Researcher: The target is the CUB domain of zinc metalloproteinase nas-39 from Caenorhabditis elegans.
Target sequence: CGGYLKASNGSISSPNFPEMYPNSKTCIWEIEAPDGYHIFLNFTKFNVEGMKTECAYDYVKIGDSEKLCGEYHEALLFTTPRNRVRIEFSSDSSVERDGFFANFIAD
Starting nanobody: QVQLQESGGGLVQAGGSLRLSCAASGNVSRIHFMGWYRQAPGKEREFVAGIGSRFTFYADSVKGRFTISRDNAKNTVYLQMNSLKPEDTAVYYCAALIYSYSSLYWGQGTQVTVSS

Folding the sequences together gives this model.
């Protein structure tokens, strides 16, 4: 999981998606769009273990964002300040959930 | 900072049309994406439509009925709502994403009521 993605569009997901993600996993993506572009992210599925106010266990982090966790039924949308973003997924040694799926578009 | 002001809400009969407007002010050069969410009483806020510099996308429930557009000279986004149904009744919120990961800006909301 993870890796460097130099593209105008694509997708990322938790390991095993659409099945539950594994415990004790760390995935790091680096997405690079062309110079002068921003990256738009649309998380169409998001169910990551944790209390939304704390995310002490499992989380997704987008660049310098706060940690994200919990279950969201609406699309989670993000845009980046530059043409490059680091995205981190981390799972601890316990509870697993369905994970996430996100599309990205250089815009 | 970015401020968003919605207008155009109101009462309309089923099958009718409304056009919502959202004017952005403040540091508008940092806005990457604008869109609309709605929240009916007792329900979670849901995405409706959005527009970036090179794309638009819509929730399945509104495809073919709603159209989002933008006037960059006025920093204004429009939501043309046609063939309105009672289930479209909600407070409609304009939202903007700037190039910050957690800076989703919201308007105050405008009420849309569709009577049968």

Modeller: Every structure and every binding effect discussed here is computed; none has been measured.

Researcher: The first round changes one residue in CDR2, Ser53 to Asn. What does Ser53 do beforehand?

Modeller: It hydrogen-bonds to the target's Asp107 twice over, through its backbone and through its side chain. With the mutation, predicted affinity rises by a large margin, so Asn53 joins the working design. The backbone hydrogen bond stays, and the longer Asn side chain now lies against Asp107. That broader contact may be what helps, since Asn is polar and uncharged beside an acid.

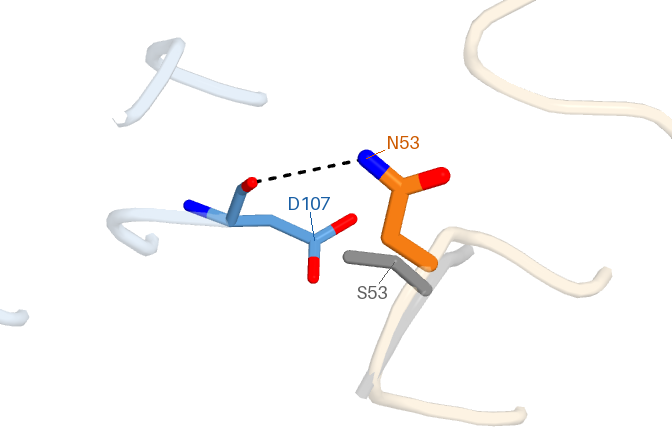
Close-up of Ser53 to Asn, with the old side chain gray, the new one orange and the target's Asp107 blue. The close-ups each come from a single predicted structure, whose polar contacts are dashed; the discussion ignores those that don't recur across predictions.

Researcher: The next round makes two mutations in CDR3, Tyr99 to Phe and Tyr101 to Trp. What is at stake there?

Modeller: Tyr99 rests on the target's His38. Tyr101 reaches much further, touching the target's Ile62, Gly63, Asp64, Ser65, Thr80, Pro81 and Val85. The pair is expected to hurt badly, and the working design keeps both tyrosines. The model no longer settles on a trustworthy placement, so there are no new contacts to read. Trp is bulkier than Tyr and may not fit the same patch, but the two mutations can't be separated here.

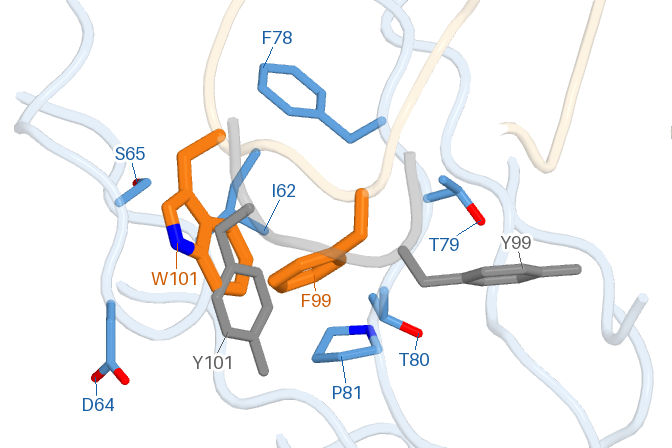
Close-up of Tyr99 to Phe and Tyr101 to Trp, with the target's Ile62, Asp64, Ser65, Phe78, Thr79, Thr80 and Pro81.

Researcher: Now Phe55 to Glu in CDR2, together with Leu97 to Met in CDR3. What do the original side chains touch?

Modeller: Phe55 packs against the target's Phe40 and Asp107, while Leu97 covers Phe40, Leu77, Phe78 and Thr79. The modelled interface deteriorates severely, and neither mutation is kept. Again the binder's position becomes too uncertain to describe contacts. A likely contributor is Glu55, which would bring a negative charge towards Asp107 and give up a hydrophobic partner for Phe40. The part played by Met97 is unknown.

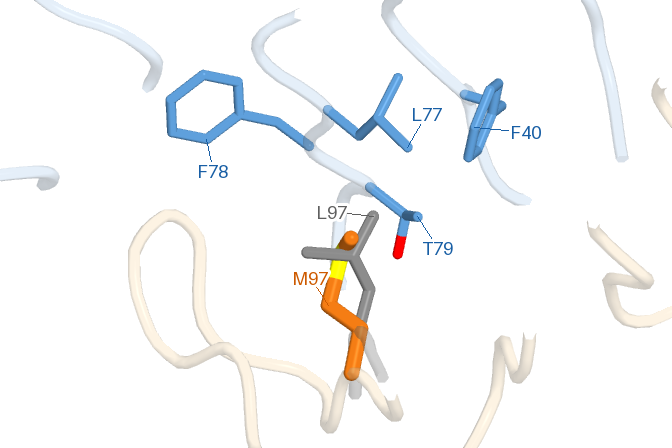
Close-up of Leu97 to Met, with the target's Phe40, Leu77, Phe78 and Thr79.

Researcher: This round stays in CDR2: Asn53 to Leu and Arg54 to Tyr. Both residues are close to Asp107, aren't they?

Modeller: Yes. Asn53 has its backbone hydrogen bond and its packing there. Arg54 forms a salt bridge with Asp107, hydrogen-bonds to it through both backbone and side chain, and also lies against the target's Tyr37. Predicted binding is reduced, so Asn53 and Arg54 remain. Leu53 keeps both of the contacts Asn53 had. Tyr54 still touches Tyr37 and Asp107 but has no positive charge, so the lost salt bridge is the more plausible cause, though the round doesn't isolate it.

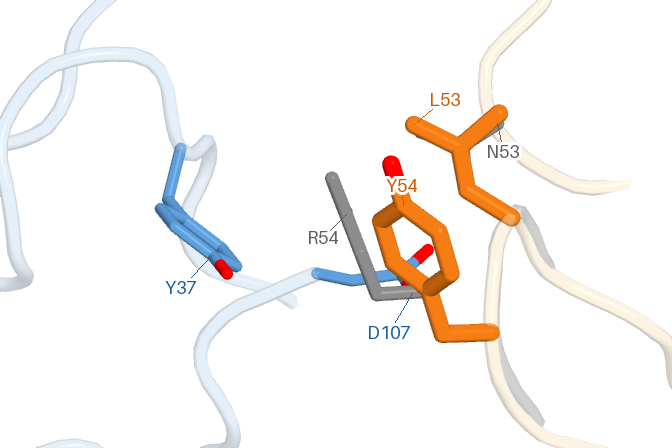
Close-up of Asn53 to Leu and Arg54 to Tyr, with the target's Tyr37 and Asp107.

Researcher: A single mutation in CDR1 comes next, His32 to Leu. What does the histidine contribute?

Modeller: His32 packs on the target's Thr79 and Asp107 and hydrogen-bonds to both. Predicted affinity falls steeply, and His32 stays. No reliable placement emerges for the Leu version. Leu's side chain can't form hydrogen bonds, which probably matters between two polar target residues.

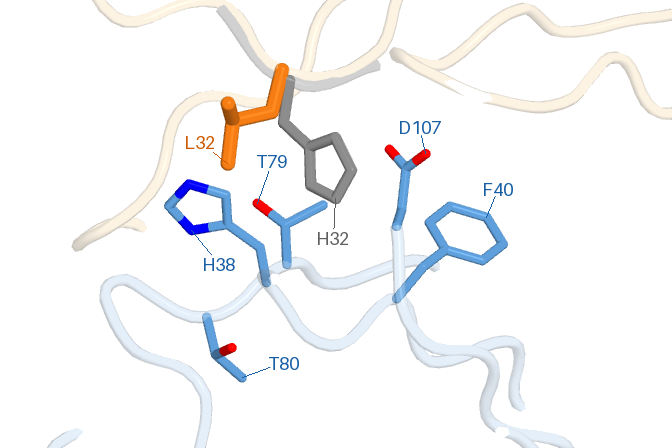
Close-up of His32 to Leu, with the target's His38, Phe40, Thr79, Thr80 and Asp107.

Researcher: Back to CDR3, with Leu97 to Tyr and Tyr99 to Phe. Leu97 still spans Phe40, Leu77, Phe78 and Thr79, and Tyr99 still sits on His38?

Modeller: Both do. The pair is expected to hurt, though less drastically than the previous round, and the working design is unchanged. Tyr97 touches only Leu77, while Phe99 keeps its place on His38. Nearby, His32 gains a contact with His38, and the binder's framework Tyr37 lets go of the target's Glu74, Ala75 and Leu77. The shrunken contact at position 97 may explain the loss, perhaps because Tyr is too large there.

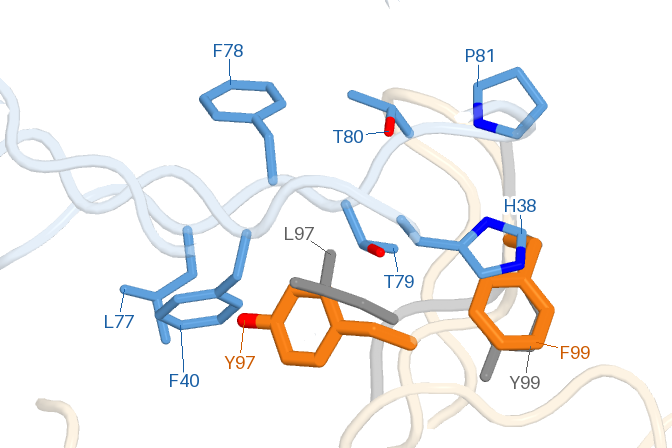
Close-up of Leu97 to Tyr and Tyr99 to Phe, with the target's His38, Phe40, Leu77, Phe78, Thr79, Thr80 and Pro81.

Researcher: Next, Gly52 to Ala in CDR2 and Tyr99 to Asn in CDR3. Does Gly52 touch anything?

Modeller: It only grazes the target's Asp107, whereas Tyr99 packs on His38. The modelled interface deteriorates sharply, and both mutations are dropped. The predicted complex is too uncertain to show what replaces those contacts. Asn99 lacks the aromatic ring that faced His38, a possible reason, but Ala52 could share the blame.

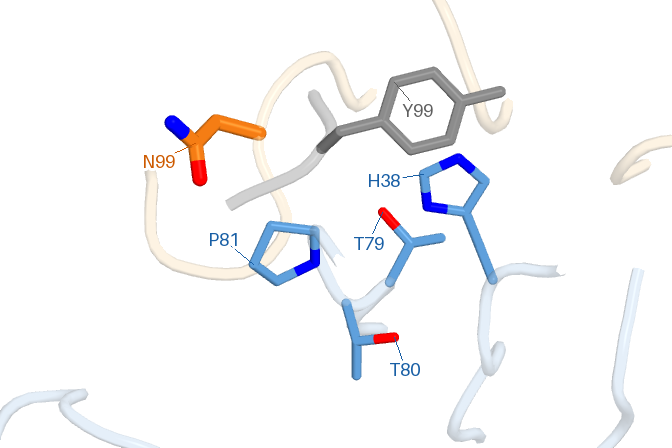
Close-up of Tyr99 to Asn, with the target's His38, Thr79, Thr80 and Pro81.

Researcher: What about Leu104 to Arg, on its own, near the end of CDR3?

Modeller: Leu104 has no lasting contact with the target at this stage. Predicted affinity is essentially unchanged, so the mutation isn't carried forward. Arg104's side chain does hydrogen-bond to the backbone of the target's Leu77. In the same model, framework Tyr37 loses its contacts with Glu74, Ala75 and Leu77. The gain and the losses may roughly cancel.

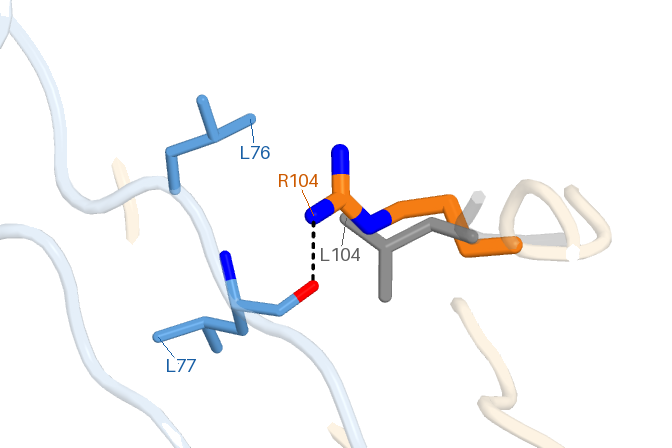
Close-up of Leu104 to Arg, with the target's Leu76 and Leu77.

Researcher: This round puts two charges into CDR2: Asn53 to Arg and Phe57 to Glu. Where does Phe57 sit?

Modeller: In the working design it packs on the target's Asn42, while Asn53 remains at Asp107. Predicted affinity decreases, and neither charge is kept. Arg53 retains the backbone hydrogen bond and the packing on Asp107. Glu57 makes only glancing contact with Asn42 and Ile105. Replacing a hydrophobic ring with a charged side chain there may be the cost, although Arg53 can't be cleared.

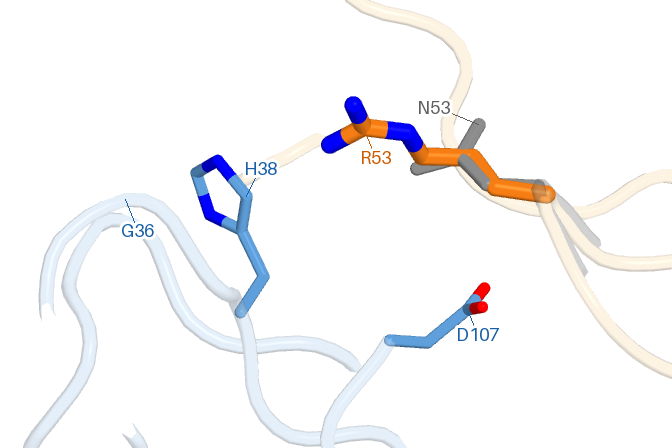
Close-up of Asn53 to Arg, with the target's Gly36, His38 and Asp107.

Researcher: Now Phe33 to Met in CDR1 with Leu97 to Phe in CDR3. Do these two share a surface?

Modeller: They do. Phe33 packs on the target's Phe40 and Leu77, and Leu97 covers those two plus Phe78 and Thr79. Predicted binding is reduced, so Phe33 and Leu97 stay. Met33 holds only Phe40 and Phe97 only Leu77, while framework Tyr37 again loses Glu74, Ala75 and Leu77. The narrower hydrophobic contact is a reasonable explanation, but the two mutations remain entangled.

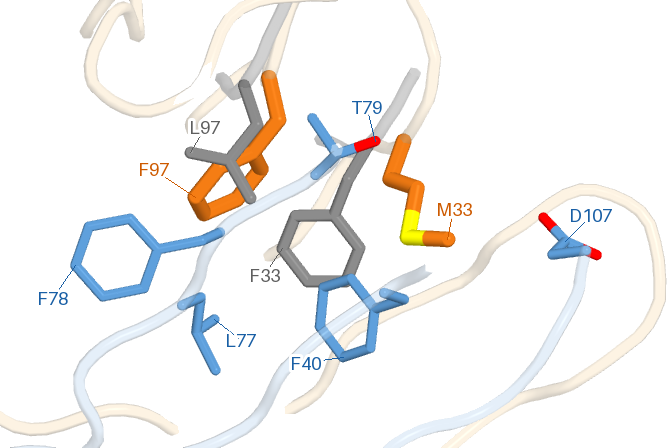
Close-up of Phe33 to Met and Leu97 to Phe, with the target's Phe40, Leu77, Phe78, Thr79 and Asp107.

Researcher: Tyr99 to Ile is tried alone this time. Can an aliphatic residue cover His38 as the tyrosine does?

Modeller: It can touch it, yet the mutation is expected to hurt, and Tyr99 is retained. Ile99 packs on both His38 and Pro81 of the target, His32 gains His38, and Phe57 gains Phe40. Against that, His32 loses its hydrogen bond to Thr79 and Arg54 loses its salt bridge with Asp107. Those lost polar contacts may outweigh the added packing.

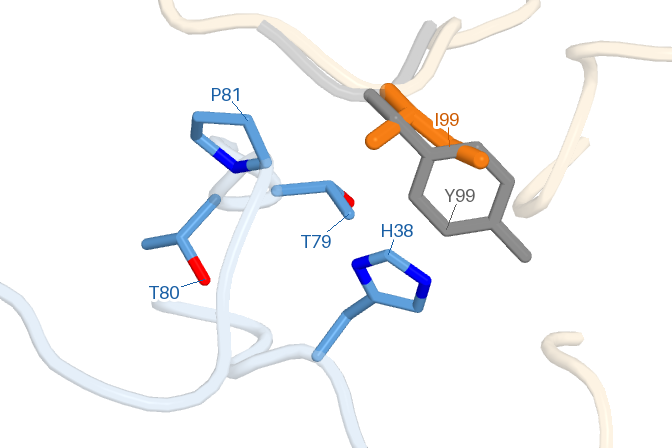
Close-up of Tyr99 to Ile, with the target's His38, Thr79, Thr80 and Pro81.

Researcher: The next round combines Phe57 to Ile in CDR2 with Leu104 to Arg in CDR3. Phe57 is on Asn42 and Leu104 is idle?

Modeller: That is the starting point. Predicted affinity increases, and both mutations enter the working design. Ile57 packs on the target's Phe40 instead of Asn42, and Arg104 hydrogen-bonds to the backbone of Leu77. His32 also gains His38, while framework Tyr37 loses its contacts. Since Arg104 alone left the prediction unchanged, Ile57 is the likelier source of the gain, perhaps through its hydrophobic contact with Phe40.

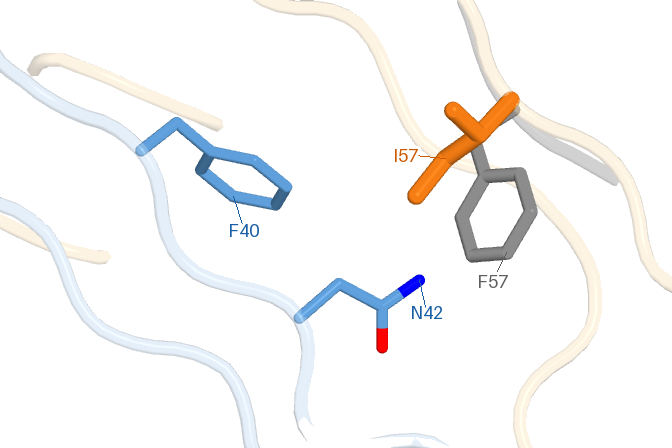
Close-up of Phe57 to Ile, with the target's Phe40 and Asn42.

Researcher: With that background in place, His32 to Leu is tried again. Is His32 doing the same job?

Modeller: It still hydrogen-bonds to Thr79 and Asp107 and packs on both, now with His38 as well. Predicted affinity falls, though not as far as before, and His32 stays. This time the placement holds. Leu32 packs on His38 and Thr79 but has lost Asp107 and both hydrogen bonds. Extra contacts from Leu97 and the backbone of Ile98 to Thr79 don't appear to compensate for that lost polarity.

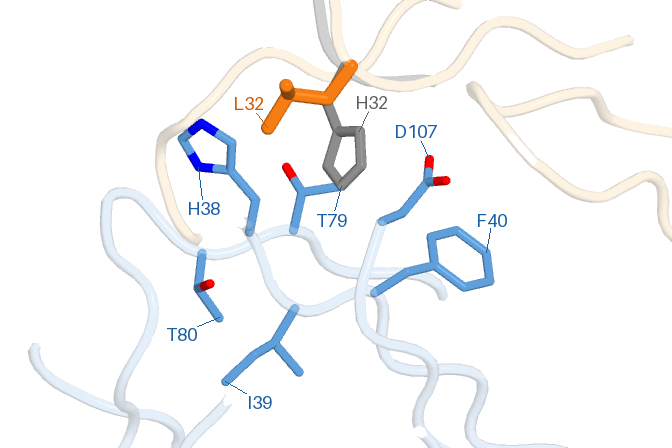
Close-up of His32 to Leu, with the target's His38, Ile39, Phe40, Thr79, Thr80 and Asp107.

Researcher: And His32 to Leu together with Tyr99 to Ile?

Modeller: The histidine starts with the contacts just described, and Tyr99 is on His38. The modelled interface deteriorates, leaving the working design as it was. Leu32 again touches only His38 and Thr79, and Ile99 packs on Pro81 without reaching His38. Leu97 and the backbone of Ile98 pick up Thr79 as before. Losing histidine's hydrogen bonds is again a likely part of the problem.

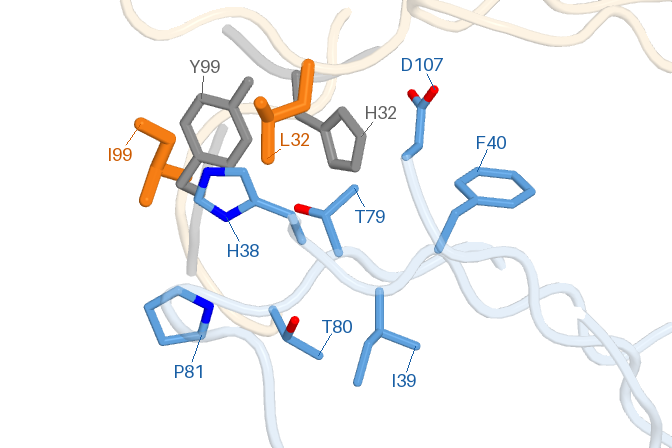
Close-up of His32 to Leu and Tyr99 to Ile, with the target's His38, Ile39, Phe40, Thr79, Thr80, Pro81 and Asp107.

Researcher: Two quieter positions follow: Arg30 to Ile in CDR1 and Ile98 to Thr in CDR3. Do they contact the target?

Modeller: Arg30 doesn't, and Ile98 only brushes Thr79. Predicted binding is about the same, so neither mutation is adopted. Ile30 remains clear of the target, while Thr98 gains a backbone hydrogen bond to Thr79. That bond brings no visible benefit, and the contacts don't say why.

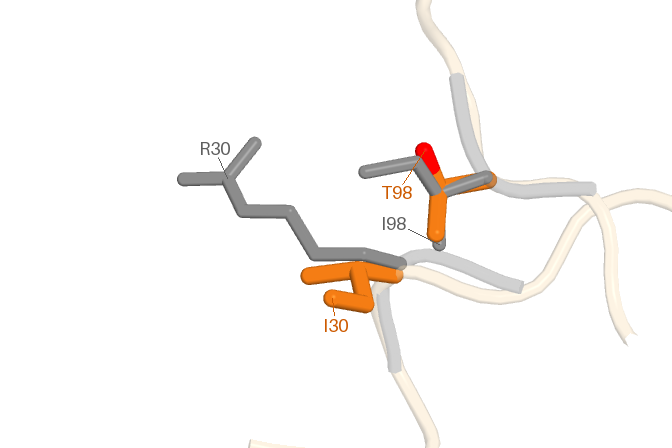
Close-up of Arg30 to Ile and Ile98 to Thr, with no target residue near enough to be drawn.

Researcher: Next come Leu97 to Phe and Tyr101 to Ser, both in CDR3. What do they hold in the current working design?

Modeller: Leu97 packs on Leu77 and Phe78. Tyr101 still covers the broad patch from Ile62 to Ser65, plus Thr80, Pro81 and Val85. The pair is expected to hurt severely and is rejected. Phe97 keeps only Leu77, and Ser101 touches only Phe78. His32 and Arg54 also lose contacts with Asp107, including the salt bridge. Ser is probably too small to replace tyrosine's wide contact, though Phe97 may add to the damage.

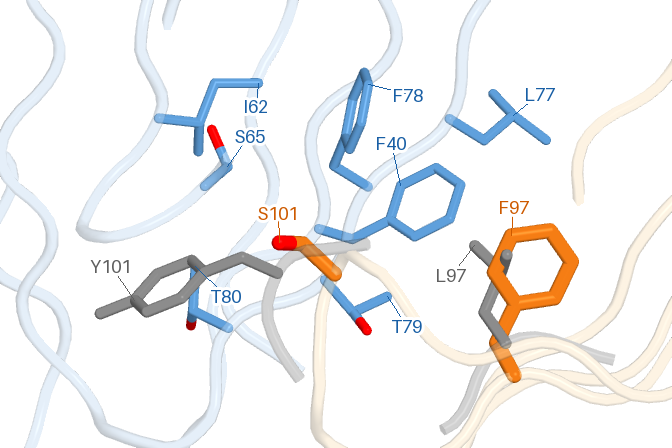
Close-up of Leu97 to Phe and Tyr101 to Ser, with the target's Phe40, Ile62, Ser65, Leu77, Phe78, Thr79 and Thr80.

Researcher: Now Phe33 to Val in CDR1 and Arg104 to Ile in CDR3. That removes a large ring and a charge at once?

Modeller: Yes: Phe33 packs on Phe40 and Leu77, and Arg104 hydrogen-bonds to the backbone of Leu77. The modelled interface improves, and the working design takes both Val33 and Ile104. Val33 keeps Phe40 only, and Ile104 makes no steady contact. Framework Tyr37 recovers Leu77 and a side-chain hydrogen bond to the backbone of Ala75. However, His32 stops packing on Asp107, and the binder's Glu44 comes near the target's Glu74, a like charge. These mixed changes don't clearly explain the gain or show which mutation brings it.

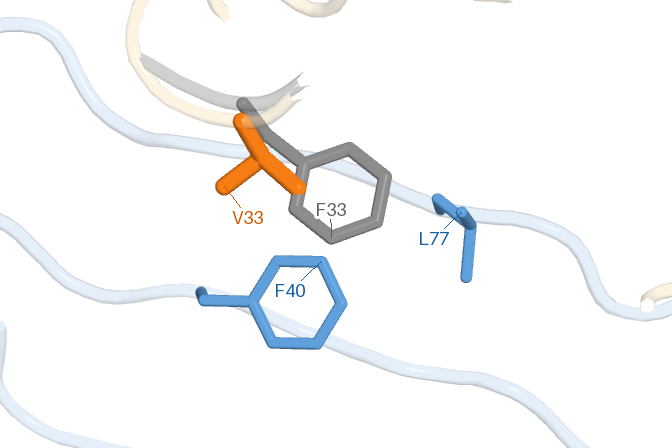
Close-up of Phe33 to Val, with the target's Phe40 and Leu77.

Researcher: What happens with Asn53 to Asp in CDR2 and Tyr101 to Leu in CDR3?

Modeller: Asn53 is still at Asp107, and Tyr101 still on its broad patch. Predicted affinity decreases, and both original residues remain. Asp53 keeps the backbone hydrogen bond but places a negative charge close to Asp107. Leu101 touches only Ile62 and Thr80. Charge repulsion and the smaller contact could each contribute.

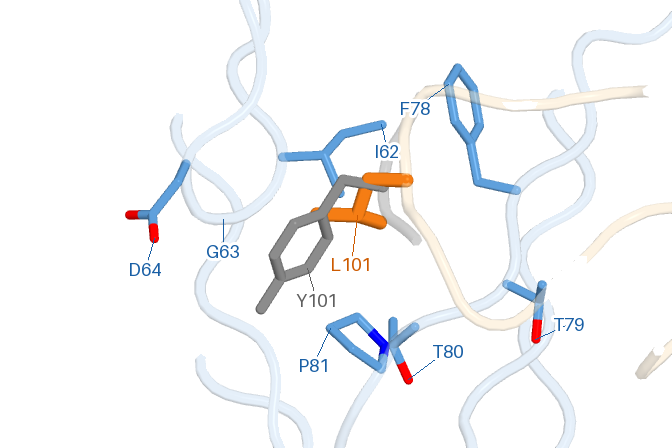
Close-up of Tyr101 to Leu, with the target's Ile62, Gly63, Asp64, Phe78, Thr79, Thr80 and Pro81.

Researcher: And Asn53 to Leu, this time paired with Leu97 to Thr?

Modeller: Asn53 has its usual contacts with Asp107, and Leu97 packs on Phe40, Leu77 and Phe78. Predicted affinity rises, so Leu53 and Thr97 enter the working design. Leu53 preserves the backbone hydrogen bond and the packing. Thr97 gives up Phe40, keeps Leu77 and Phe78, and hydrogen-bonds to Thr79. His32 regains its packing on Asp107, Tyr99 adds Thr79, and Glu44 is no longer close to Glu74. Thr97's new polar contact is a plausible benefit, but the pair can't be split.

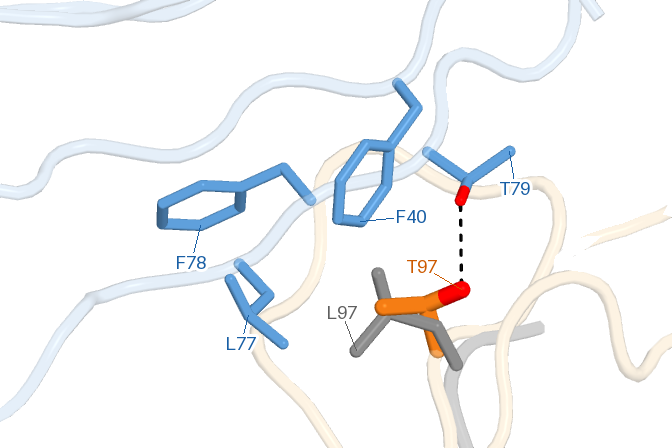
Close-up of Leu97 to Thr, with the target's Phe40, Leu77, Phe78 and Thr79.

Researcher: Which design stands best overall?

Modeller: The last one, carrying Val33, Leu53, Ile57, Thr97 and Ile104. Its predicted affinity is far above that of the starting nanobody.
Best design: QVQLQESGGGLVQAGGSLRLSCAASGNVSRIHVMGWYRQAPGKEREFVAGIGLRFTIYADSVKGRFTISRDNAKNTVYLQMNSLKPEDTAVYYCAATIYSYSSIYWGQGTQVTVSS

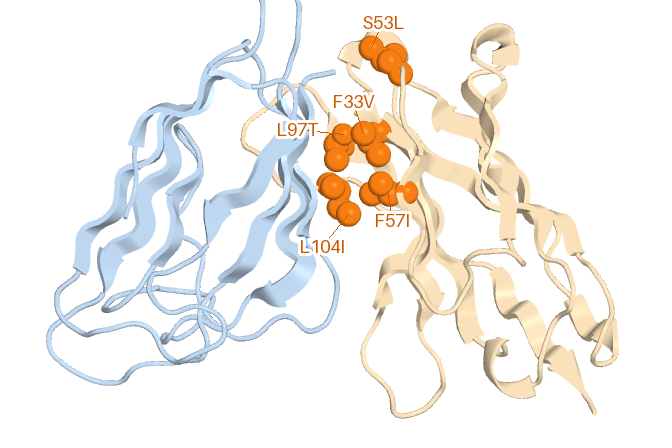
The whole final complex, with the target pale blue, the binder pale orange and the side chains that differ from the start shown as orange spheres.

Researcher: So what does this target want from a binder?

Modeller: The predictions favor a polar anchor at Asp107 and Thr79, beside hydrophobic contacts. His32 is the clearest case: Leu is predicted to be worse even when tried alone. Arg54 suits Asp107 through its positive charge, although its one replacement came with another mutation. At 53, the backbone hydrogen bond survives wherever the contacts can be read. Asn beats Ser there, and Leu works alongside Thr97, so a polar side chain isn't essential.

Researcher: And the hydrophobic side?

Modeller: Tyr101 should stay a tyrosine to cover the patch around Ile62, Thr80, Pro81 and Val85; Trp, Leu and Ser all appear in losing pairs. Tyr99 is also worth keeping on His38, since Ile alone is predicted to weaken binding. Small aliphatic residues look suitable at 33 and 57, facing Phe40. At 97, compact, polar Thr is favored beside Leu77, Phe78 and Thr79, while Met, Tyr and Phe fare badly in combinations. Position 104 seems tolerant, with Leu and Arg predicted to be about equal.

Researcher: What should be avoided?

Modeller: Acidic side chains at 53 and 55, close to Asp107, and at 57, where Glu barely makes contact. Each was tried only in a pair, so that advice is cautious. Extra contacts alone are also a poor guide: Ile99 gains packing, yet its predicted affinity falls.